# Tuning a minibinder against an RsbRD N-terminal domain protein

The target was the RsbT co-antagonist protein RsbRD N-terminal domain-containing protein from Desulfonatronum.

Target sequence: MTNDIIELLKENRSMLVERWTEATLRTYPSESARFYSKEKDQFLNPVGHAMGKGLSEIFDAMLAGLDVQQIRPMLDSMVRIRAVQGFAPSNSLAFLLFIKKIIRDELGAEIQSKGLEKQLAAFEERVDGVLLVAFDVYAQCRQTLSDIKNSEFINRHTQLLKRANLMSEETRLS

Starting minibinder: MSEEAIKELDELADNVIPFLPSEKTKEIVRKKAKAYKKLAKKKTTPEGKLIVINKFIIVLAEILQ

Structure prediction before any mutation:
Amino acid sequence: MTNDIIELLKENRSMLVERWTEATLRTYPSESARFYSKEKDQFLNPVGHAMGKGLSEIFDAMLAGLDVQQIRPMLDSMVRIRAVQGFAPSNSLAFLLFIKKIIRDELGAEIQSKGLEKQLAAFEERVDGVLLVAFDVYAQCRQTLSDIKNSEFINRHTQLLKRANLMSEETRLS
Amino acid sequence: MSEEAIKELDELADNVIPFLPSEKTKEIVRKKAKAYKKLAKKKTTPEGKLIVINKFIIVLAEILQ
Repeated sequence: MTNDIIELLKENRSMLVERWTEATLRTYPSESARFYSKEKDQFLNPVGHAMGKGLSEIFDAMLAGLDVQQIRPMLDSMVRIRAVQGFAPSNSLAFLLFIKKIIRDELGAEIQSKGLEKQLAAFEERVDGVLLVAFDVYAQCRQTLSDIKNSEFINRHTQLLKRANLMSEETRLS
Repeated sequence: MSEEAIKELDELADNVIPFLPSEKTKEIVRKKAKAYKKLAKKKTTPEGKLIVINKFIIVLAEILQ
């Protein structure tokens, strides 16, 4: 008997992730949405592949109860792609919330008959946590002034100058 | 249409370039945008042009990492 929301979601994983991916790809303009949804070859459609893989990984991580910071790397590719495409922050990230409606649309009657509404609400809080981390990733993509990025930029330039000086020294000694 | 794909590739580059940390990285993106526009012009179908645009999006997302 599946009186556990996590087991119910696991039983329906493939369908839920497929619907989540399809809904996410439909946020693109009609011609792009059609191509992204129909083209299954990952080398011809890397955007569609990145969305499907990322949503699958995030779904599994939420089922496993992983900390939202452990989920952050799974968000990177998807959120960076959306940021590159120039969507407003809400439009860029709202796709992470689609899973809530999808679960209720597909499994709502079963969830109600088994009395799982509180457990579902707790699962949906994990989705909210994922969205908050995704917003941090999005903001980082759109802003170039983080202290960490500035430090890495300075270090990279310093290393390039050292290599240039080393190349000069090697040329003189040869 | 070639004109629409060219405009989209320019818009993608314009969305990203202001947020890049150095002029060296900005120039890399400008050169890549030029190359992807040439590639899109060679494609004879809308699907071929979308493939080129899709690949450029991934390149830009990796550069932002």

Every structure and every verdict on binding here came from prediction, with nothing measured.

## 1. Positions 15 and 64

N15K + L64Y ranked lower than the starting design. These changes put a positive charge in the binder's first helix and an aromatic ring in its third. Neither design docked convincingly, so no contacts could explain the drop.

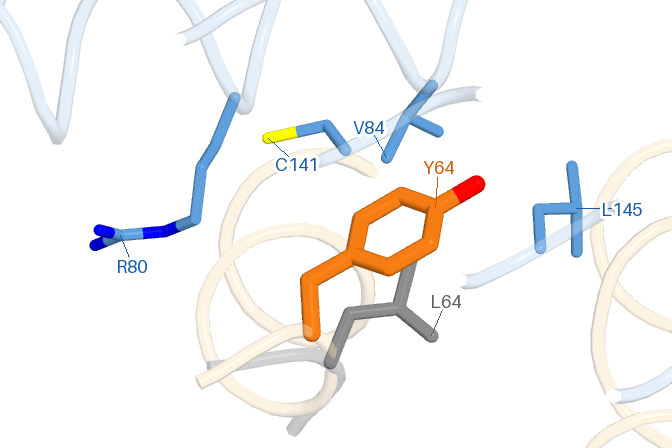
L64Y near target Arg80 and Val84, with the old binder overlaid on the new pose (old side chain gray, new orange, target blue). Here and below, any dashes link polar atoms that lie close in one sampled model; the text counts only contacts that most of the models share.

## 2. Positions 50 and 54

L50S + N54E also ranked lower. The third helix lost a hydrophobic side chain and gained a negative charge, but its placement on the target remained uncertain.

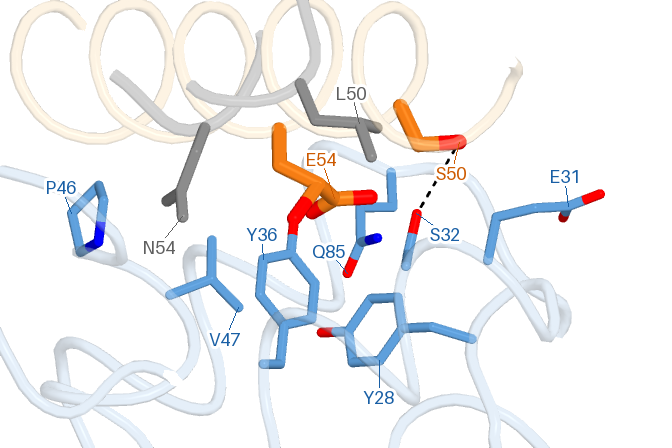
L50S + N54E near target Ser32, Tyr36 and Val47.

## 3. Positions 19 and 50

F19M + L50F ranked higher and became the working design. Now we had a credible pose: the binder's Met19, in the first helix, lay against target Arg142, and its Phe50 met target Phe35. Flexible methionine can follow an arginine's hydrocarbon stem, and aromatic rings pack well together, so either change could have helped.

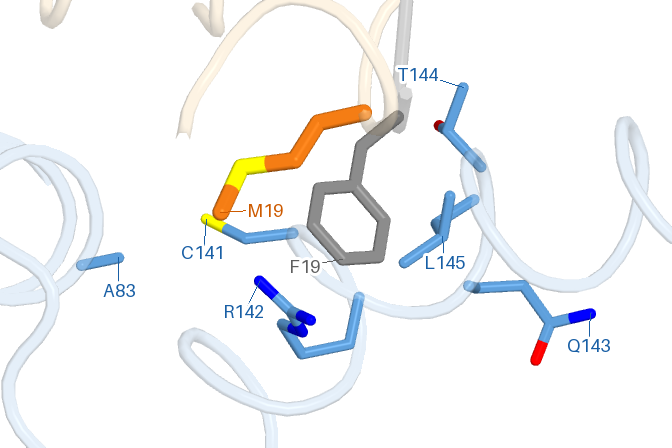
F19M near target Cys141, Arg142 and Leu145.

## 4. Positions 19 and 60

With M19H + L60V, the design ranked far lower and lost its defined pose. The binder's Met19 had touched target Arg142, and its Leu60 had rested on target Val84. A stiffer, more polar histidine and a shorter valine may have been unable to preserve that packing.

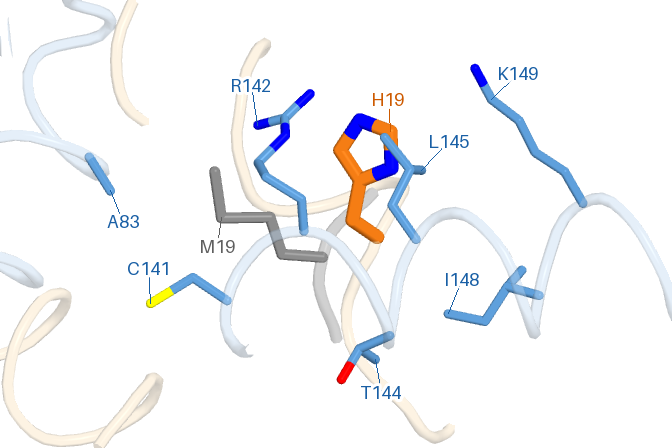
M19H near target Arg142 and Leu145, with the variant overlaid on the earlier pose.

## 5. Positions 47, 51 and 60

E47D + I51T + L60R ranked far lower, with no dependable docking. On the binder, Glu47 had only grazed target Phe35, whereas Ile51 had packed against target Phe35 and Leu44, and Leu60 against target Val84. Polar threonine and charged arginine probably suited those greasy surfaces poorly.

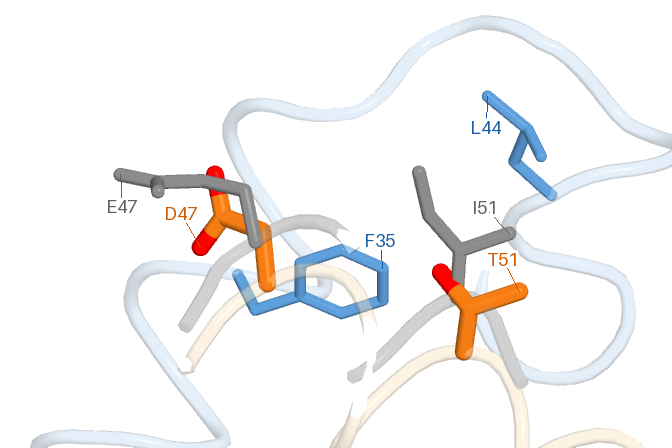
E47D + I51T near target Phe35 and Leu44.

## 6. Positions 57 and 61

I57Y + A61K fell far lower too, leaving the pose unresolved. The binder's Ile57 had nestled among target Val47, Ile81 and Gln85. Its Ala61 had touched target Arg80 and Ile81, with a backbone hydrogen bond to the arginine. Larger side chains may have crowded this patch, and lysine would have brought like charges together.

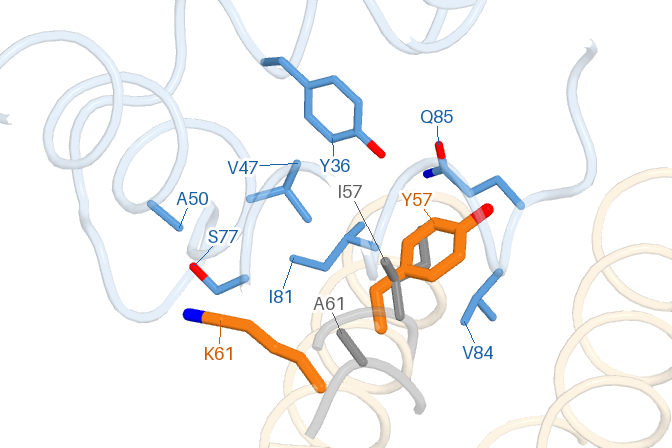
I57Y + A61K near target Val47, Ile81 and Gln85.

## 7. Positions 19 and 64

M19E + L64K ranked lower, again without a reliable pose. Glutamate might have paired with target Arg142, but no such replacement for the binder's Met19 packing emerged. Binder Leu64 had merely brushed target Arg80 and Val84, and a lysine there may have been repelled by the arginine.

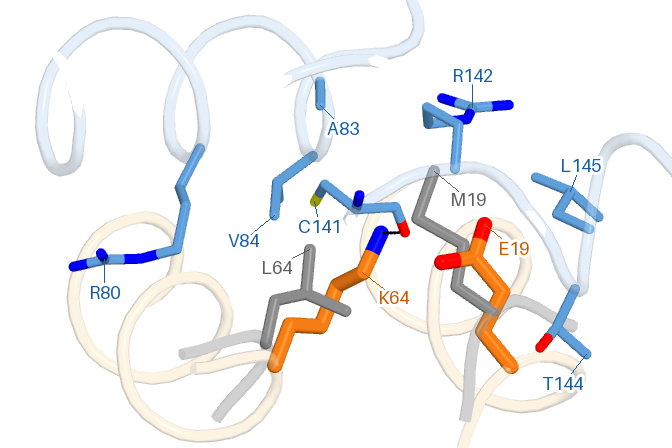
M19E + L64K near target Arg80, Val84 and Arg142.

## 8. Positions 12 and 54

L12K + N54Y ranked far lower and could not be placed with confidence. The binder's Leu12, in the first helix, had covered target Val84. Its Asn54 had hydrogen-bonded to target Tyr36 while fitting against that ring, Pro46 and Val47. Charge at the first site or bulk at the second could have been responsible.

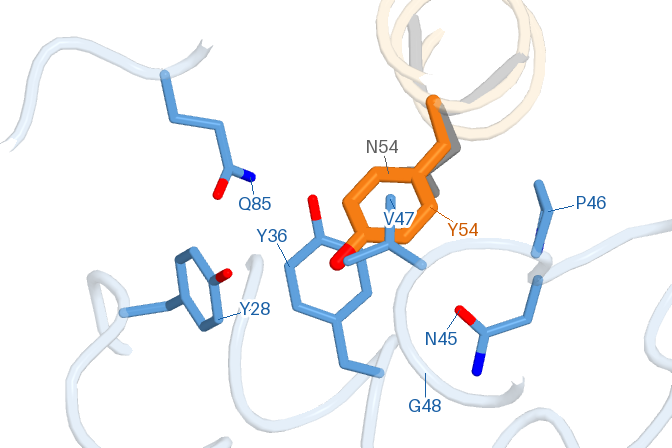
N54Y near target Tyr36, Pro46 and Val47, with the variant overlaid on the earlier pose.

## 9. Positions 54 and 65

N54Y + Q65G likewise ranked far lower, with no settled pose. Glycine removed the side chain with which the binder's terminal Gln65 had leaned on target Arg80. Tyr54 had now accompanied two steep drops, suggesting that it was too large for the asparagine's niche, although it was never tried alone.

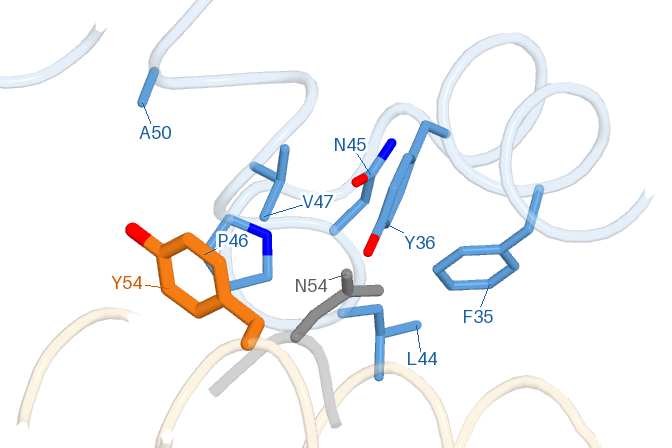
N54Y near target Phe35, Tyr36 and Val47.

## 10. Positions 18 and 20

P18G + L20Q ranked about level and was not kept. The binder's Pro18 had touched target Leu145, while glycine held no lasting contact. In the following loop, Leu20 had skimmed target Thr144, and glutamine skimmed target Leu145 and Ile148. Meanwhile, binder Asn54 switched its hydrogen bond from target Tyr36 to Asn45. This edge of the interface seemed tolerant.

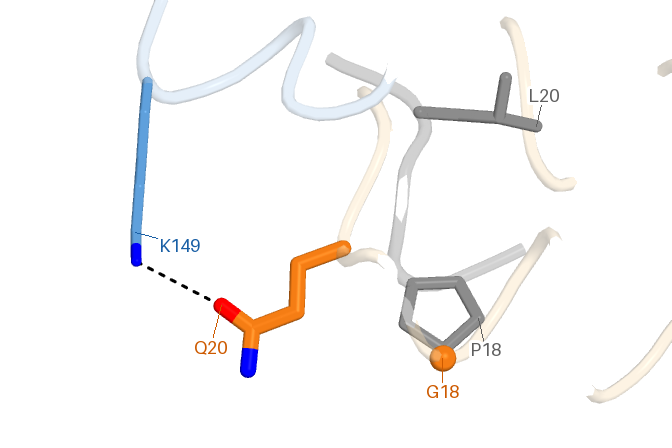
P18G + L20Q near target Lys149, with the old binder overlaid on the new pose.

## 11. Positions 58 and 61

I58M + A61V ranked higher and was carried forward. Binder Met58 kept the isoleucine's contacts with target Pro46 and Ile81 but let go of Val47. Binder Val61 still met target Arg80 and Ile81, without alanine's backbone hydrogen bond. The gain may have reflected a snugger hydrophobic fit, though the contacts alone did not account for it.

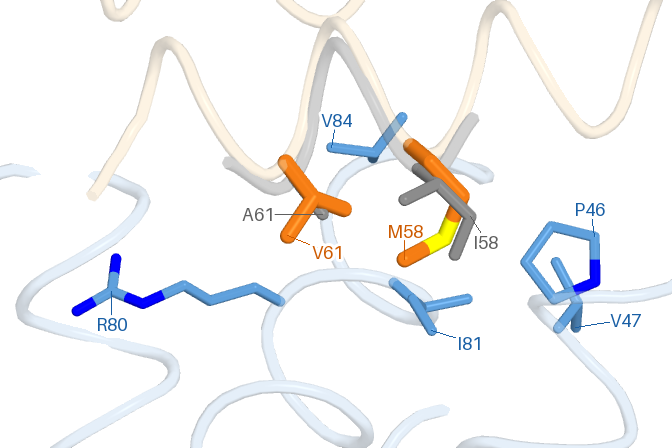
I58M + A61V near target Pro46, Arg80 and Ile81.

## 12. Positions 9, 28 and 47

L9I + I28L + E47R ranked far higher, giving a new working design. Binder positions 9 and 28, in the first and second helices, had no stable target contact before or after. Glu47 had grazed target Phe35, but Arg47 formed a salt bridge with target Glu39. Binder Phe50 also shifted from target Glu31 to Tyr36. The charge reversal was the likeliest cause, though the other changes could have helped the fold.

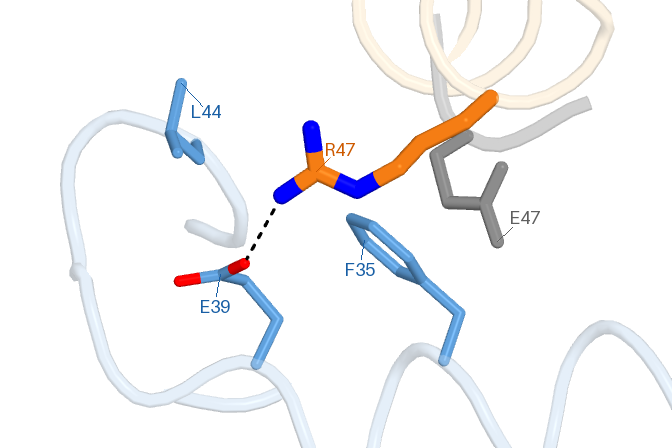
E47R near target Phe35, Glu39 and Leu44.

## 13. Positions 47 and 65

R47Y + Q65D ranked far lower. Binder Tyr47 packed against target Phe35 and Glu39, but offered the glutamate a neutral hydrogen bond in place of the salt bridge. Binder Phe50 and Asn54 both lost target Tyr36. At the binder's tip, Asp65 turned a faint touch on target Arg80 into a salt bridge, which apparently could not compensate.

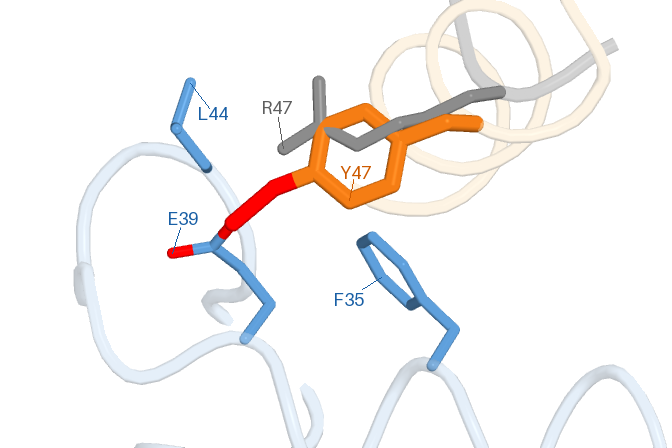
R47Y near target Phe35, Glu39 and Leu44.

## 14. Positions 15 and 54

Shortening two asparagines with N15T + N54S ranked lower. The binder's Asn15 had hydrogen-bonded to target Arg142 and the backbone of target Ala83 and Val84, whereas threonine made only glancing contact. Binder Ser54 touched target Pro46 and bonded to the backbone of target Val47, but gave up Tyr36, as did binder Phe50. The amides' longer reach probably mattered.

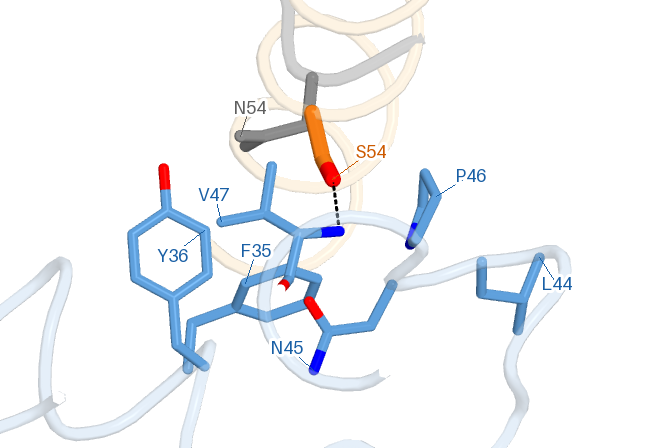
N54S near target Tyr36, Pro46 and Val47.

## 15. Positions 51 and 64

I51T + L64V came out far lower. Binder Thr51 kept target Leu44 but lost Phe35, and Val64 lacked the leucine's backbone hydrogen bond to target Arg80. Binder Phe50 lost target Tyr36, Asn54 lost its bond to that residue, and binder Glu4 approached the like-charged target Glu31. As in round 5, threonine may have been too small and polar.

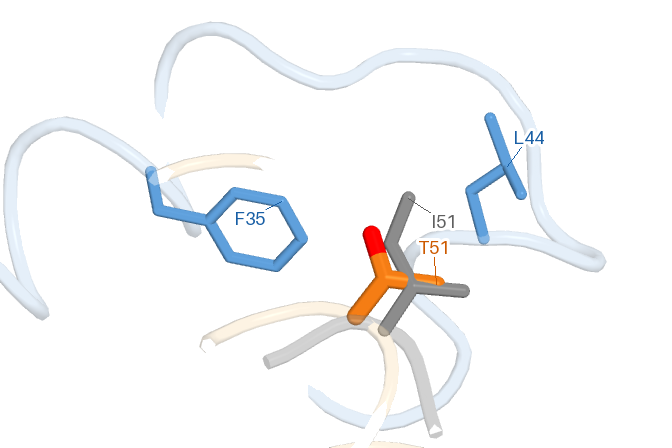
I51T near target Phe35 and Leu44.

## 16. Positions 11 and 22

E11R + S22D ranked higher and was adopted. In the binder's first helix, Glu11 had made no persistent contact, but the longer Arg11 donated a hydrogen bond to the backbone of target Gln85. That plausibly explained the gain, although loop residue 22, which had no regular target contact in either form, may have helped indirectly.

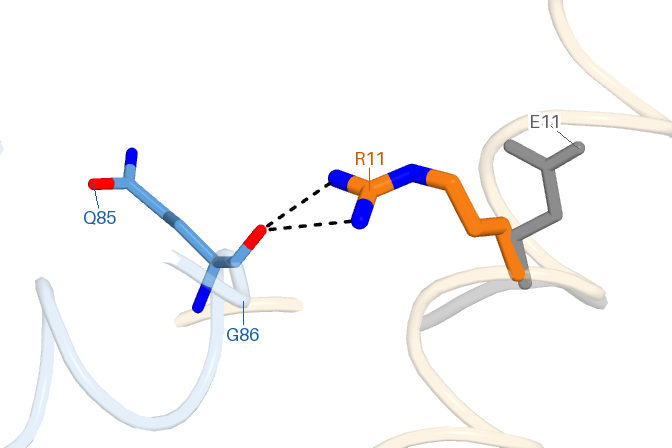
E11R near target Gln85 and Gly86.

## What the predictions favored

The design from round 16 was the best overall, ranking far higher than the start and with a confidently predicted interface. It carried L9I + E11R + F19M + S22D + I28L + E47R + L50F + I58M + A61V.

Final sequence: MSEEAIKEIDRLADNVIPMLPDEKTKELVRKKAKAYKKLAKKKTTPRGKFIVINKFIMVLVEILQ

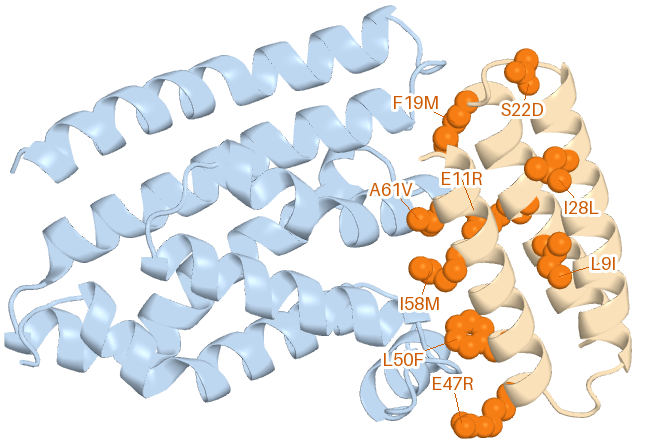
The final complex, with the target pale blue, the binder pale orange and side chains that differ from the start as orange spheres.

The predictions favored two hydrophobic patches, though most changes were tested together. Around target Phe35, Tyr36 and Leu44, the binder did best with an aromatic Phe50 and an aliphatic Ile51. Around target Ile81 and Val84, it used the nonpolar Leu12, Val16, Met58 and Leu60, plus a compact Val61. Its flexible Met19 lay against target Arg142.

Polar side chains needed the right reach and charge. The binder's Arg47 paired with target Glu39, and its modestly sized Asn54 bonded to target Tyr36. Its Arg11 and Asn15 supplied hydrogen bonds to the target backbone from Ala83 to Gln85.

On the binder, the predictions argued against charges at 12, 60 and 61, polar replacements at 19 and 51, tyrosine at 47, 54 or 57, and shortening the asparagines. They favored preserving contact with target Tyr36 and the salt bridge to target Glu39.